Client: The site centres on a tryptophan, with lysines, arginines and an acidic loop around it. It belongs to an OB domain-containing protein from a Candidatus Woesearchaeota archaeon.

The target sequence is: MPIEQPPKQQFKKRDPSKQVLVKNLDKDMKRISLVGTIVTKNDSILSFLLDDGTGTVNVIINDADLFGQLTEGQIVRVMGRIWGEEADIEIQGDIVQDFSKLDMTLFKQVFS

My starting antibody Fv is: VH: EVQLVESGGGLVQPGKSLKLSCEASGFNFSKSGMHWVRQAPGRGLESVAYINAEGSKIKYADAVKGRFTVSRDNAKNLLFLQMNILKSEDTAMYYCARGKERFQYWGQGTMVTVSS VL: DIQMTQSPSSLPASLGDRVTINCQASQDTDGAVNWYQQKPGKAPKLLIYYTSNLADGVPSRFSGSGSGRDSSFTISSLESEDIGSYYCQQADDYPYTFGPGTKLEIK

The two are predicted to dock like this:
Amino acid sequence: MPIEQPPKQQFKKRDPSKQVLVKNLDKDMKRISLVGTIVTKNDSILSFLLDDGTGTVNVIINDADLFGQLTEGQIVRVMGRIWGEEADIEIQGDIVQDFSKLDMTLFKQVFS
Amino acid sequence: EVQLVESGGGLVQPGKSLKLSCEASGFNFSKSGMHWVRQAPGRGLESVAYINAEGSKIKYADAVKGRFTVSRDNAKNLLFLQMNILKSEDTAMYYCARGKERFQYWGQGTMVTVSS
Amino acid sequence: DIQMTQSPSSLPASLGDRVTINCQASQDTDGAVNWYQQKPGKAPKLLIYYTSNLADGVPSRFSGSGSGRDSSFTISSLESEDIGSYYCQQADDYPYTFGPGTKLEIK
């Protein structure tokens, strides 16, 4: 804590999002990218389950307008930060992109 | 009901050692990361140490590196803080807290006083 | 280490007031800011995590917001049980540092 001076404004260099599969999520990762299908939405906490065929993970979206535009069955790319521990790992999602034209079977073959 | 109960605090002289314990119940301790956090009288909160669920990742604040050791016994639901080479600036209430990035549950604390 | 500052350090307010406490980090925290309430003689209690998420069991009159280095915590209508100290905490990089605290008093 600087005694005599305010800290200079600095911009932290952010880690790029890493494209991953749910089965390979590691709580030591920071920013990730996932592609999967929205299975279940919970409107009361602005969350949904994302299923990429290798597992499921909770995603929280703190933008009610964005969250309201999402539908179950939609294929999305979610970019965000891993948060939590062990059985309670969740993604704090800040970017959600519609990937409804994506062939998930082909995507898994290329990405694996 | 989640409970965290710290013990082992007391009055010690500088340079001496003290071991704190935290007994956990009401949650799956072996699947939870744990923190030690301290608060000097009339002062703010300060992170001290972190240990992940399996004990394979440990972090310390700079002020305690080399002097303090965090450990856990998952079979007994116990978290420990071995404090060596105690200094007057280590005087504080010591809390154990459950979590990784957020400290959801806290114990009531155990007071450590380091005084010559 | 990421340094955290808070303002104001002491905040007298009346019941029913809207109360705002500000917190600034020495660098961008990627939204990893939590807020705690501490009542005299008690351990801290988590209220808000990751900028704006309401912790389980916390009343909806509490809220948080922020971007970049700046975060704020708001009580929409102050109640008598809200007396205590409030701390922000960054959880971006260890050690997870706390702000110096804001003492909220009913006047």

Consultant: Every structure here is computed, and each change in binding is a prediction rather than a measurement. Numbering runs sequentially along each chain. Antibody residues carry VH or VL; the rest are the target's. Each variant is built on and compared with the reference, the best design so far.

Client: What does VL Asp30Asn do? That CDR-L1 aspartate forms salt bridges with Arg14, Arg31 and Arg81.

Consultant: Predicted binding is weaker, and the variant has no reliable pose. Asparagine keeps the shape but drops the charge, which this arginine cluster probably needs.

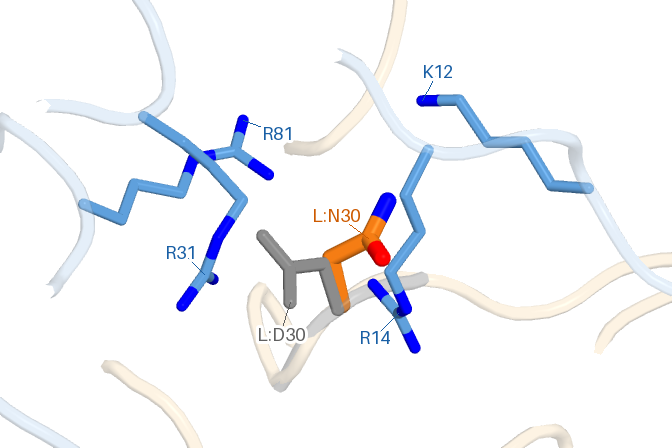
VL Asp30Asn, laid onto the earlier pose near Arg14, Arg31 and Arg81, with the old side chain gray, the new one orange and target residues blue. In every panel, a dashed line is a polar contact in that particular model; only those that persist from model to model count as bonds in the text.

Client: And VH Ala53Asp with VH Glu101Gln? The CDR-H2 alanine grazes Glu86; the CDR-H3 glutamate rests on Trp83 and hydrogen-bonds to the Gly84 backbone.

Consultant: Predicted binding is stronger, so this becomes the reference. VH Asp53 pairs with Lys27, despite lying against the like-charged Glu86, and VH Gln101 stays on Trp83. The new salt bridge may help, as may shedding a charge near the acidic loop, but their effects cannot be separated.

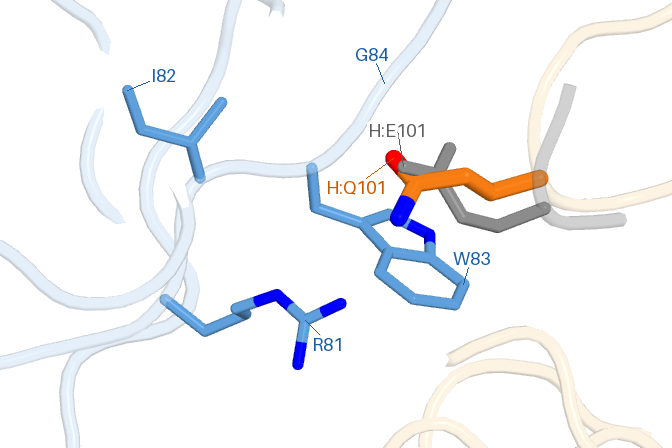
VH Glu101Gln with Ile82, Trp83 and Gly84.

Client: VL Tyr50 in CDR-L2 lies against Arg81, Trp83 and Gln92. What about VL Tyr50Trp?

Consultant: Predicted binding is much weaker, with no dependable placement. The tyrosine may fit among those three side chains in a way the larger indole cannot copy.

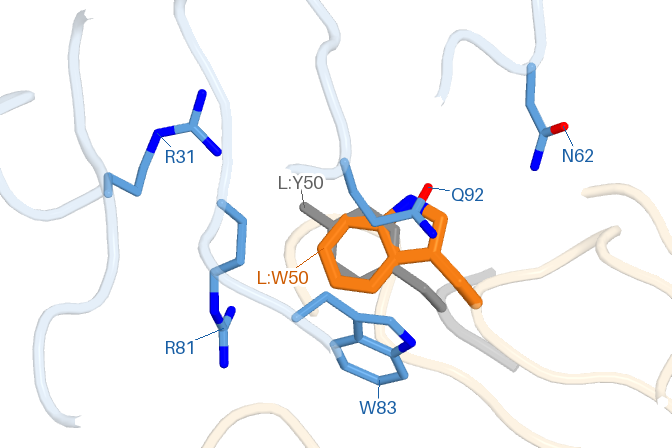
VL Tyr50Trp with Arg81, Trp83 and Gln92.

Client: How does VL Asp92Gln fare? The CDR-L3 aspartate bridges to Lys30 and Arg81.

Consultant: It gives much weaker predicted binding, and the pose is uncertain. Glutamine is longer and neutral, so it presumably cannot stand in for a carboxylate between two positive charges.

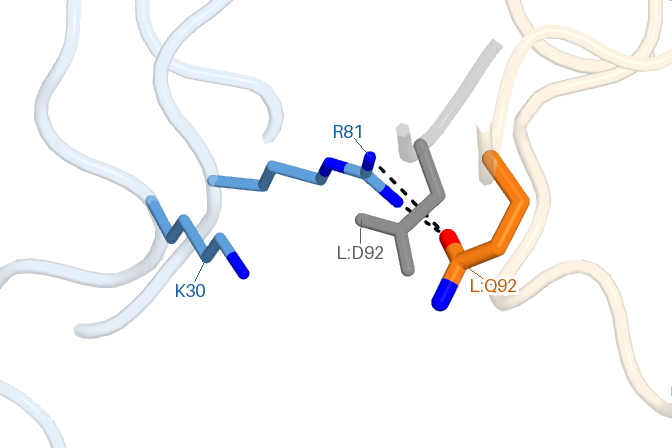
VL Asp92Gln with Lys30 and Arg81.

Client: Take VL Ala32Tyr with VL Tyr49Phe. Both original residues, in CDR-L1 and the framework respectively, contact Trp83.

Consultant: Predicted binding is far weaker, without a trustworthy pose. A ring replacing a methyl group could crowd Trp83, though losing the hydroxyl of VL Tyr49 might also matter.

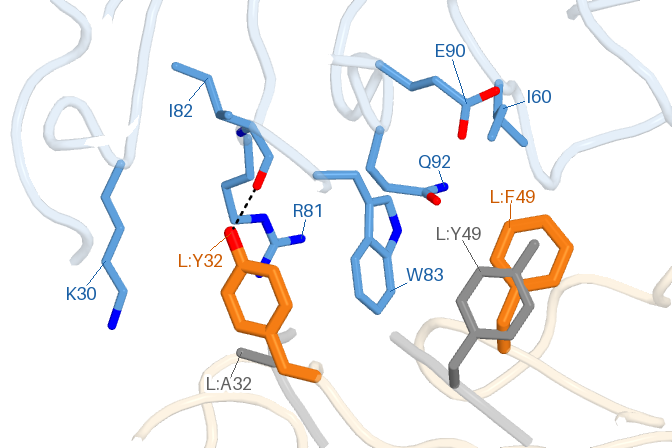
VL Ala32Tyr and VL Tyr49Phe with Arg81, Trp83 and Glu90.

Client: What of VH Asp53Ser with VL Thr29Val? The aspartate pairs with Lys27 and abuts Glu86, while the CDR-L1 threonine only brushes Arg81.

Consultant: Together they make predicted binding weaker. VH Ser53 hydrogen-bonds to Glu86 but gives up the salt bridge, and VL Val29 remains marginal. The lost charge pair is the likelier cause, though neither mutation is isolated.

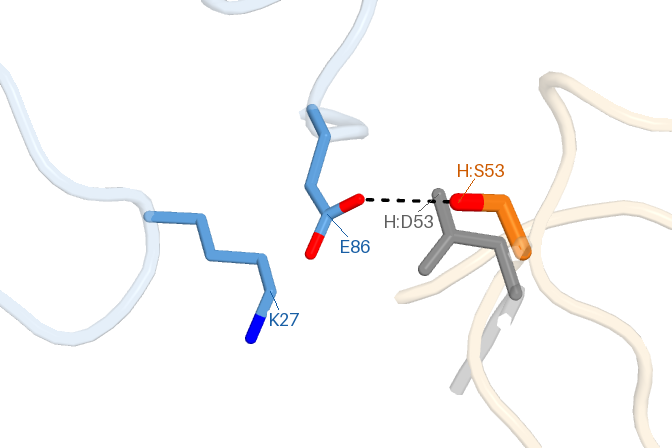
VH Asp53Ser with Lys27 and Glu86.

Client: Suppose VH Gln101Ser comes with VL Ala32Pro. Both existing side chains sit against Trp83.

Consultant: Then predicted binding is much weaker, and no clear pose emerges. Serine offers the tryptophan less surface, and proline may distort CDR-L1; either could be responsible.

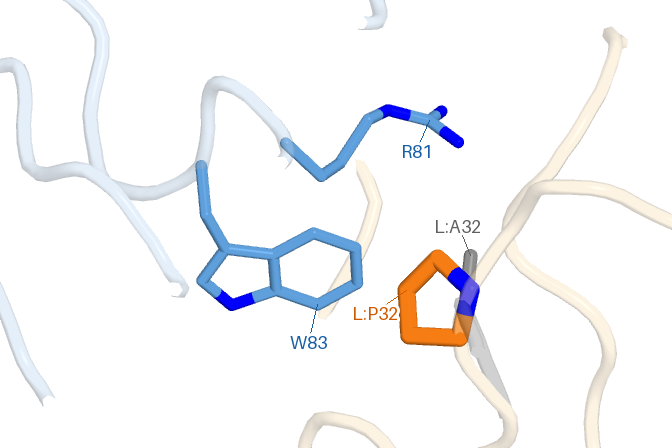
VL Ala32Pro, laid onto the earlier pose, with Arg81 and Trp83.

Client: And VL Asp30Asn with VL Asn34Tyr? The aspartate holds the three arginines, and the asparagine lies at the edge of Trp83.

Consultant: Far weaker binding is predicted, with the placement unresolved. VL Asp30Asn already costs something alone, and the bulky tyrosine may add crowding, although that earlier comparison uses a different reference.

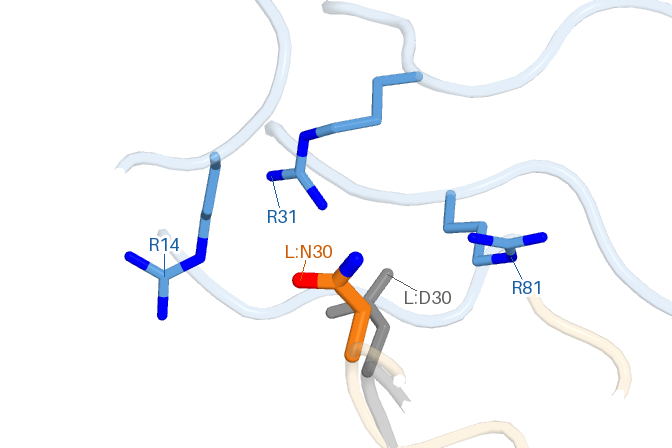
VL Asp30Asn with Arg14, Arg31 and Arg81.

Client: VL Ser52 in CDR-L2 hydrogen-bonds to Asn62 through both side chain and backbone. What happens with VL Ser52Glu?

Consultant: Predicted binding comes out weaker. The glutamate still hydrogen-bonds to Asn62 and leans on it, but the backbone bond disappears, as does a salt bridge from VH Arg102 to Glu85. A short side chain probably allows a closer approach.

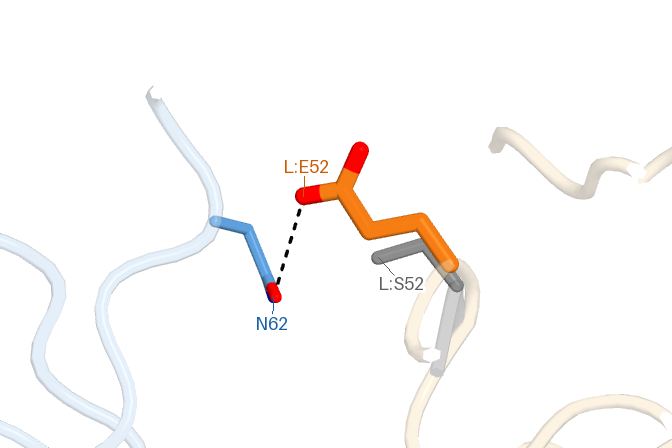
VL Ser52Glu with Asn62.

Client: What about VL Ala32Ser, where the alanine touches Trp83?

Consultant: Predicted binding is essentially unchanged, so the reference stays. Serine keeps that contact and adds a hydrogen bond to Arg81, while VL Asn53 loses one to Asn62. A small residue seems tolerated, with gains and losses perhaps cancelling.

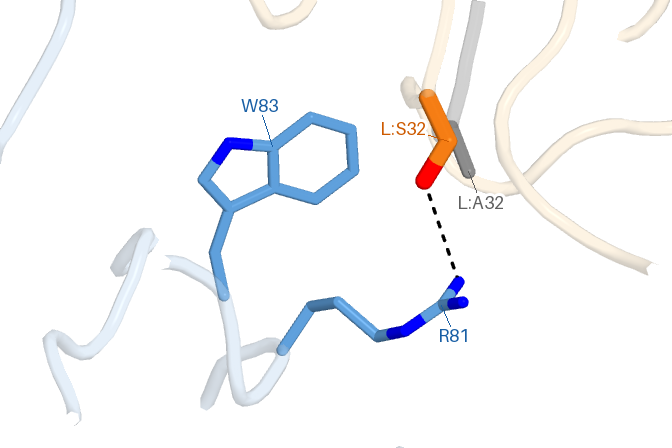
VL Ala32Ser with Arg81 and Trp83.

Client: Consider VH Asn52Asp with VH Arg102Ser. The CDR-H2 asparagine skims Glu86, and the CDR-H3 arginine pairs with Glu85.

Consultant: This pair has stronger predicted binding and becomes the reference. VH Asp52 bridges to Lys27, though close to Asp28, and VH Ser102 just reaches Trp83. Backbone hydrogen bonds link VH Gly33 to Glu85 and VH Gln101 to Ile82. The added acid may help, or the smaller residue may let the loops settle.

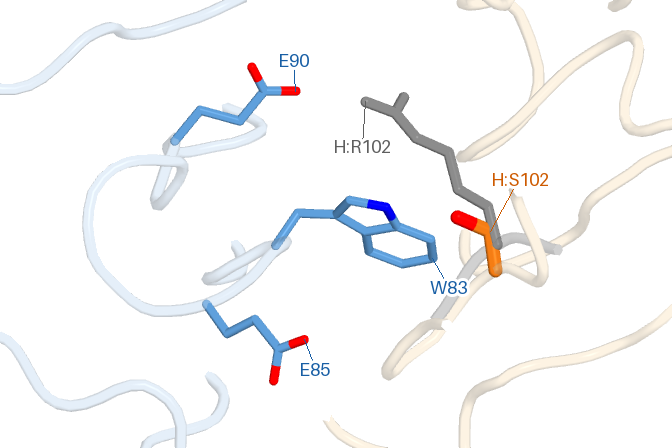
VH Arg102Ser with Trp83, Glu85 and Glu90.

Client: How about VL Asn34Met with VL Tyr50Gln? The asparagine scarcely meets Trp83; the tyrosine contacts Arg81, Trp83 and Gln92.

Consultant: Predicted binding is much weaker, and the pose cannot be trusted. Methionine may contribute, but given the tryptophan result, VL Tyr50 probably needs its particular size and ring shape.

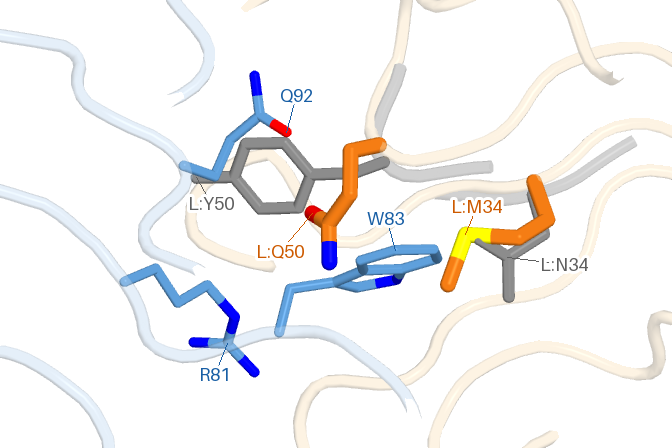
VL Tyr50Gln and VL Asn34Met with Arg81, Trp83 and Gln92.

Client: And VH Asp52Leu with VL Asp30Leu? One aspartate pairs with Lys27, the other with the arginine cluster.

Consultant: The result is weaker predicted binding. VH Leu52 lies against Lys27 and VL Leu30 against Lys12, with the salt bridges at both positions gone. Nonpolar contact with lysines seems a poor substitute, though the cost cannot be divided between them.

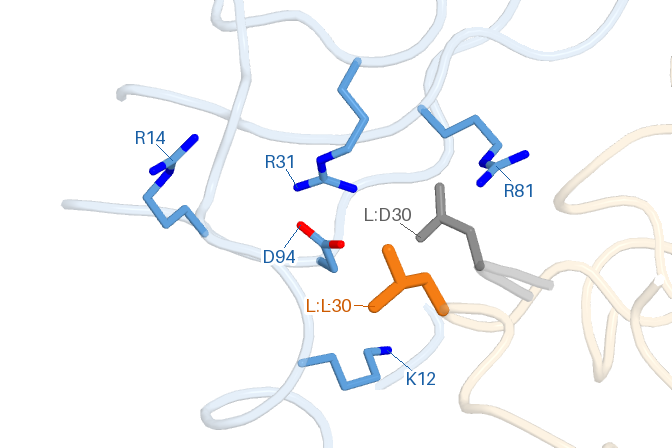
VL Asp30Leu with Lys12, Arg14, Arg31 and Arg81.

Client: What does VL Asp30Thr do to those links with Arg14, Arg31 and Arg81?

Consultant: Here too predicted binding is weaker. Threonine touches Arg14 and hydrogen-bonds to Arg81 but cannot form salt bridges. Every neutral replacement tried here accompanies a loss, which points to charge.

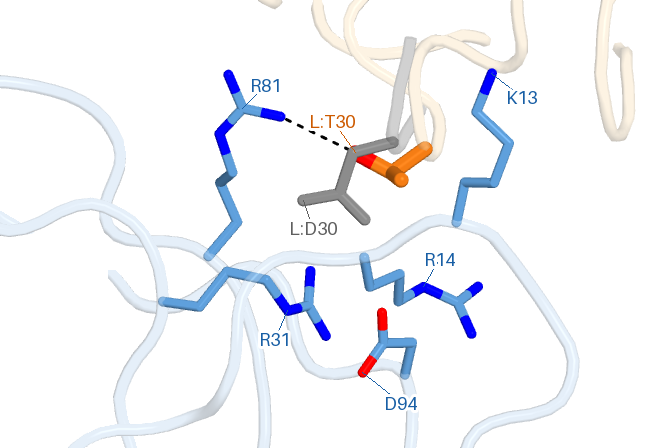
VL Asp30Thr with Arg14, Arg31 and Arg81.

Client: VH Ser32 in CDR-H1 makes only glancing contact with Glu85. What about VH Ser32Arg?

Consultant: Predicted binding is stronger, making this the reference. Arginine forms a salt bridge with Asp88, probably because its length brings a positive charge within reach of the acidic loop.

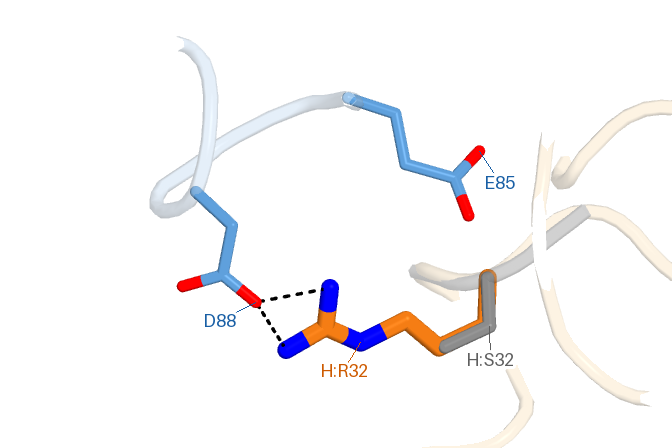
VH Ser32Arg with Glu85 and Asp88, the old binder laid onto the new pose.

Client: And VL Asp93Glu? That CDR-L3 aspartate has no consistent target contact.

Consultant: Predicted binding is about the same, and the mutation is not kept. Glutamate only grazes Lys30, apparently too little to matter.

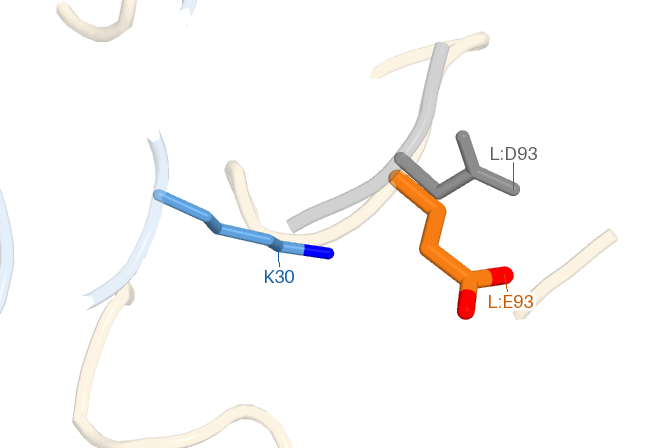
VL Asp93Glu with Lys30.

Client: Which design is best overall?

Consultant: The one carrying VH Ser32Arg, VH Asn52Asp, VH Ala53Asp, VH Glu101Gln and VH Arg102Ser, with VL unchanged. Its predicted binding is far stronger than the starting design's, with moderate confidence in the interface.

Its sequence is: VH: EVQLVESGGGLVQPGKSLKLSCEASGFNFSKRGMHWVRQAPGRGLESVAYIDDEGSKIKYADAVKGRFTVSRDNAKNLLFLQMNILKSEDTAMYYCARGKQSFQYWGQGTMVTVSS VL: DIQMTQSPSSLPASLGDRVTINCQASQDTDGAVNWYQQKPGKAPKLLIYYTSNLADGVPSRFSGSGSGRDSSFTISSLESEDIGSYYCQQADDYPYTFGPGTKLEIK

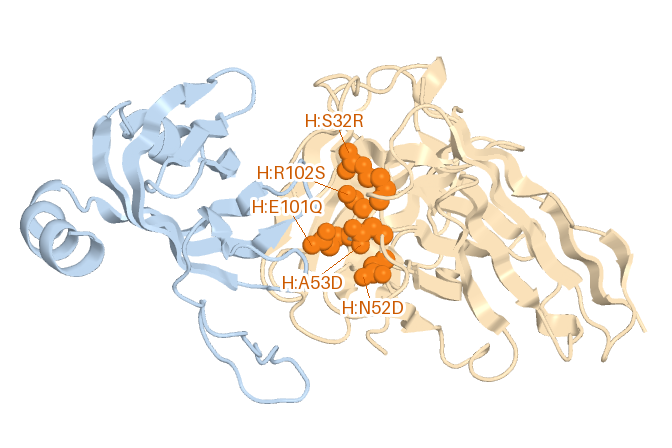
The whole final complex, with the target pale blue, the binder pale orange and side chains that differ from the start as orange spheres.

Client: So what does this target want?

Consultant: The predictions favor charges matched patch by patch. Keep VL Asp30 at Arg31 and Arg81, VL Asp92 at Lys30 and Arg81, and VH Arg32 at Asp88. Lys27 appears to suit a nearby acid: in the final model VH Asp52 makes that salt bridge, while VH Asp53 only sits near Glu86.

Around Trp83, they favor a snug, uncharged surround of VL Tyr49, VL Tyr50, VH Gln101 and VH Ser102, with a small alanine or serine at VL 32. A short polar residue at VL 52 suits Asn62. Avoid neutralizing the key aspartates, replacing VL Tyr50 or lengthening VL Ser52, and be wary of bulk or proline beside Trp83, although that warning rests partly on paired mutations.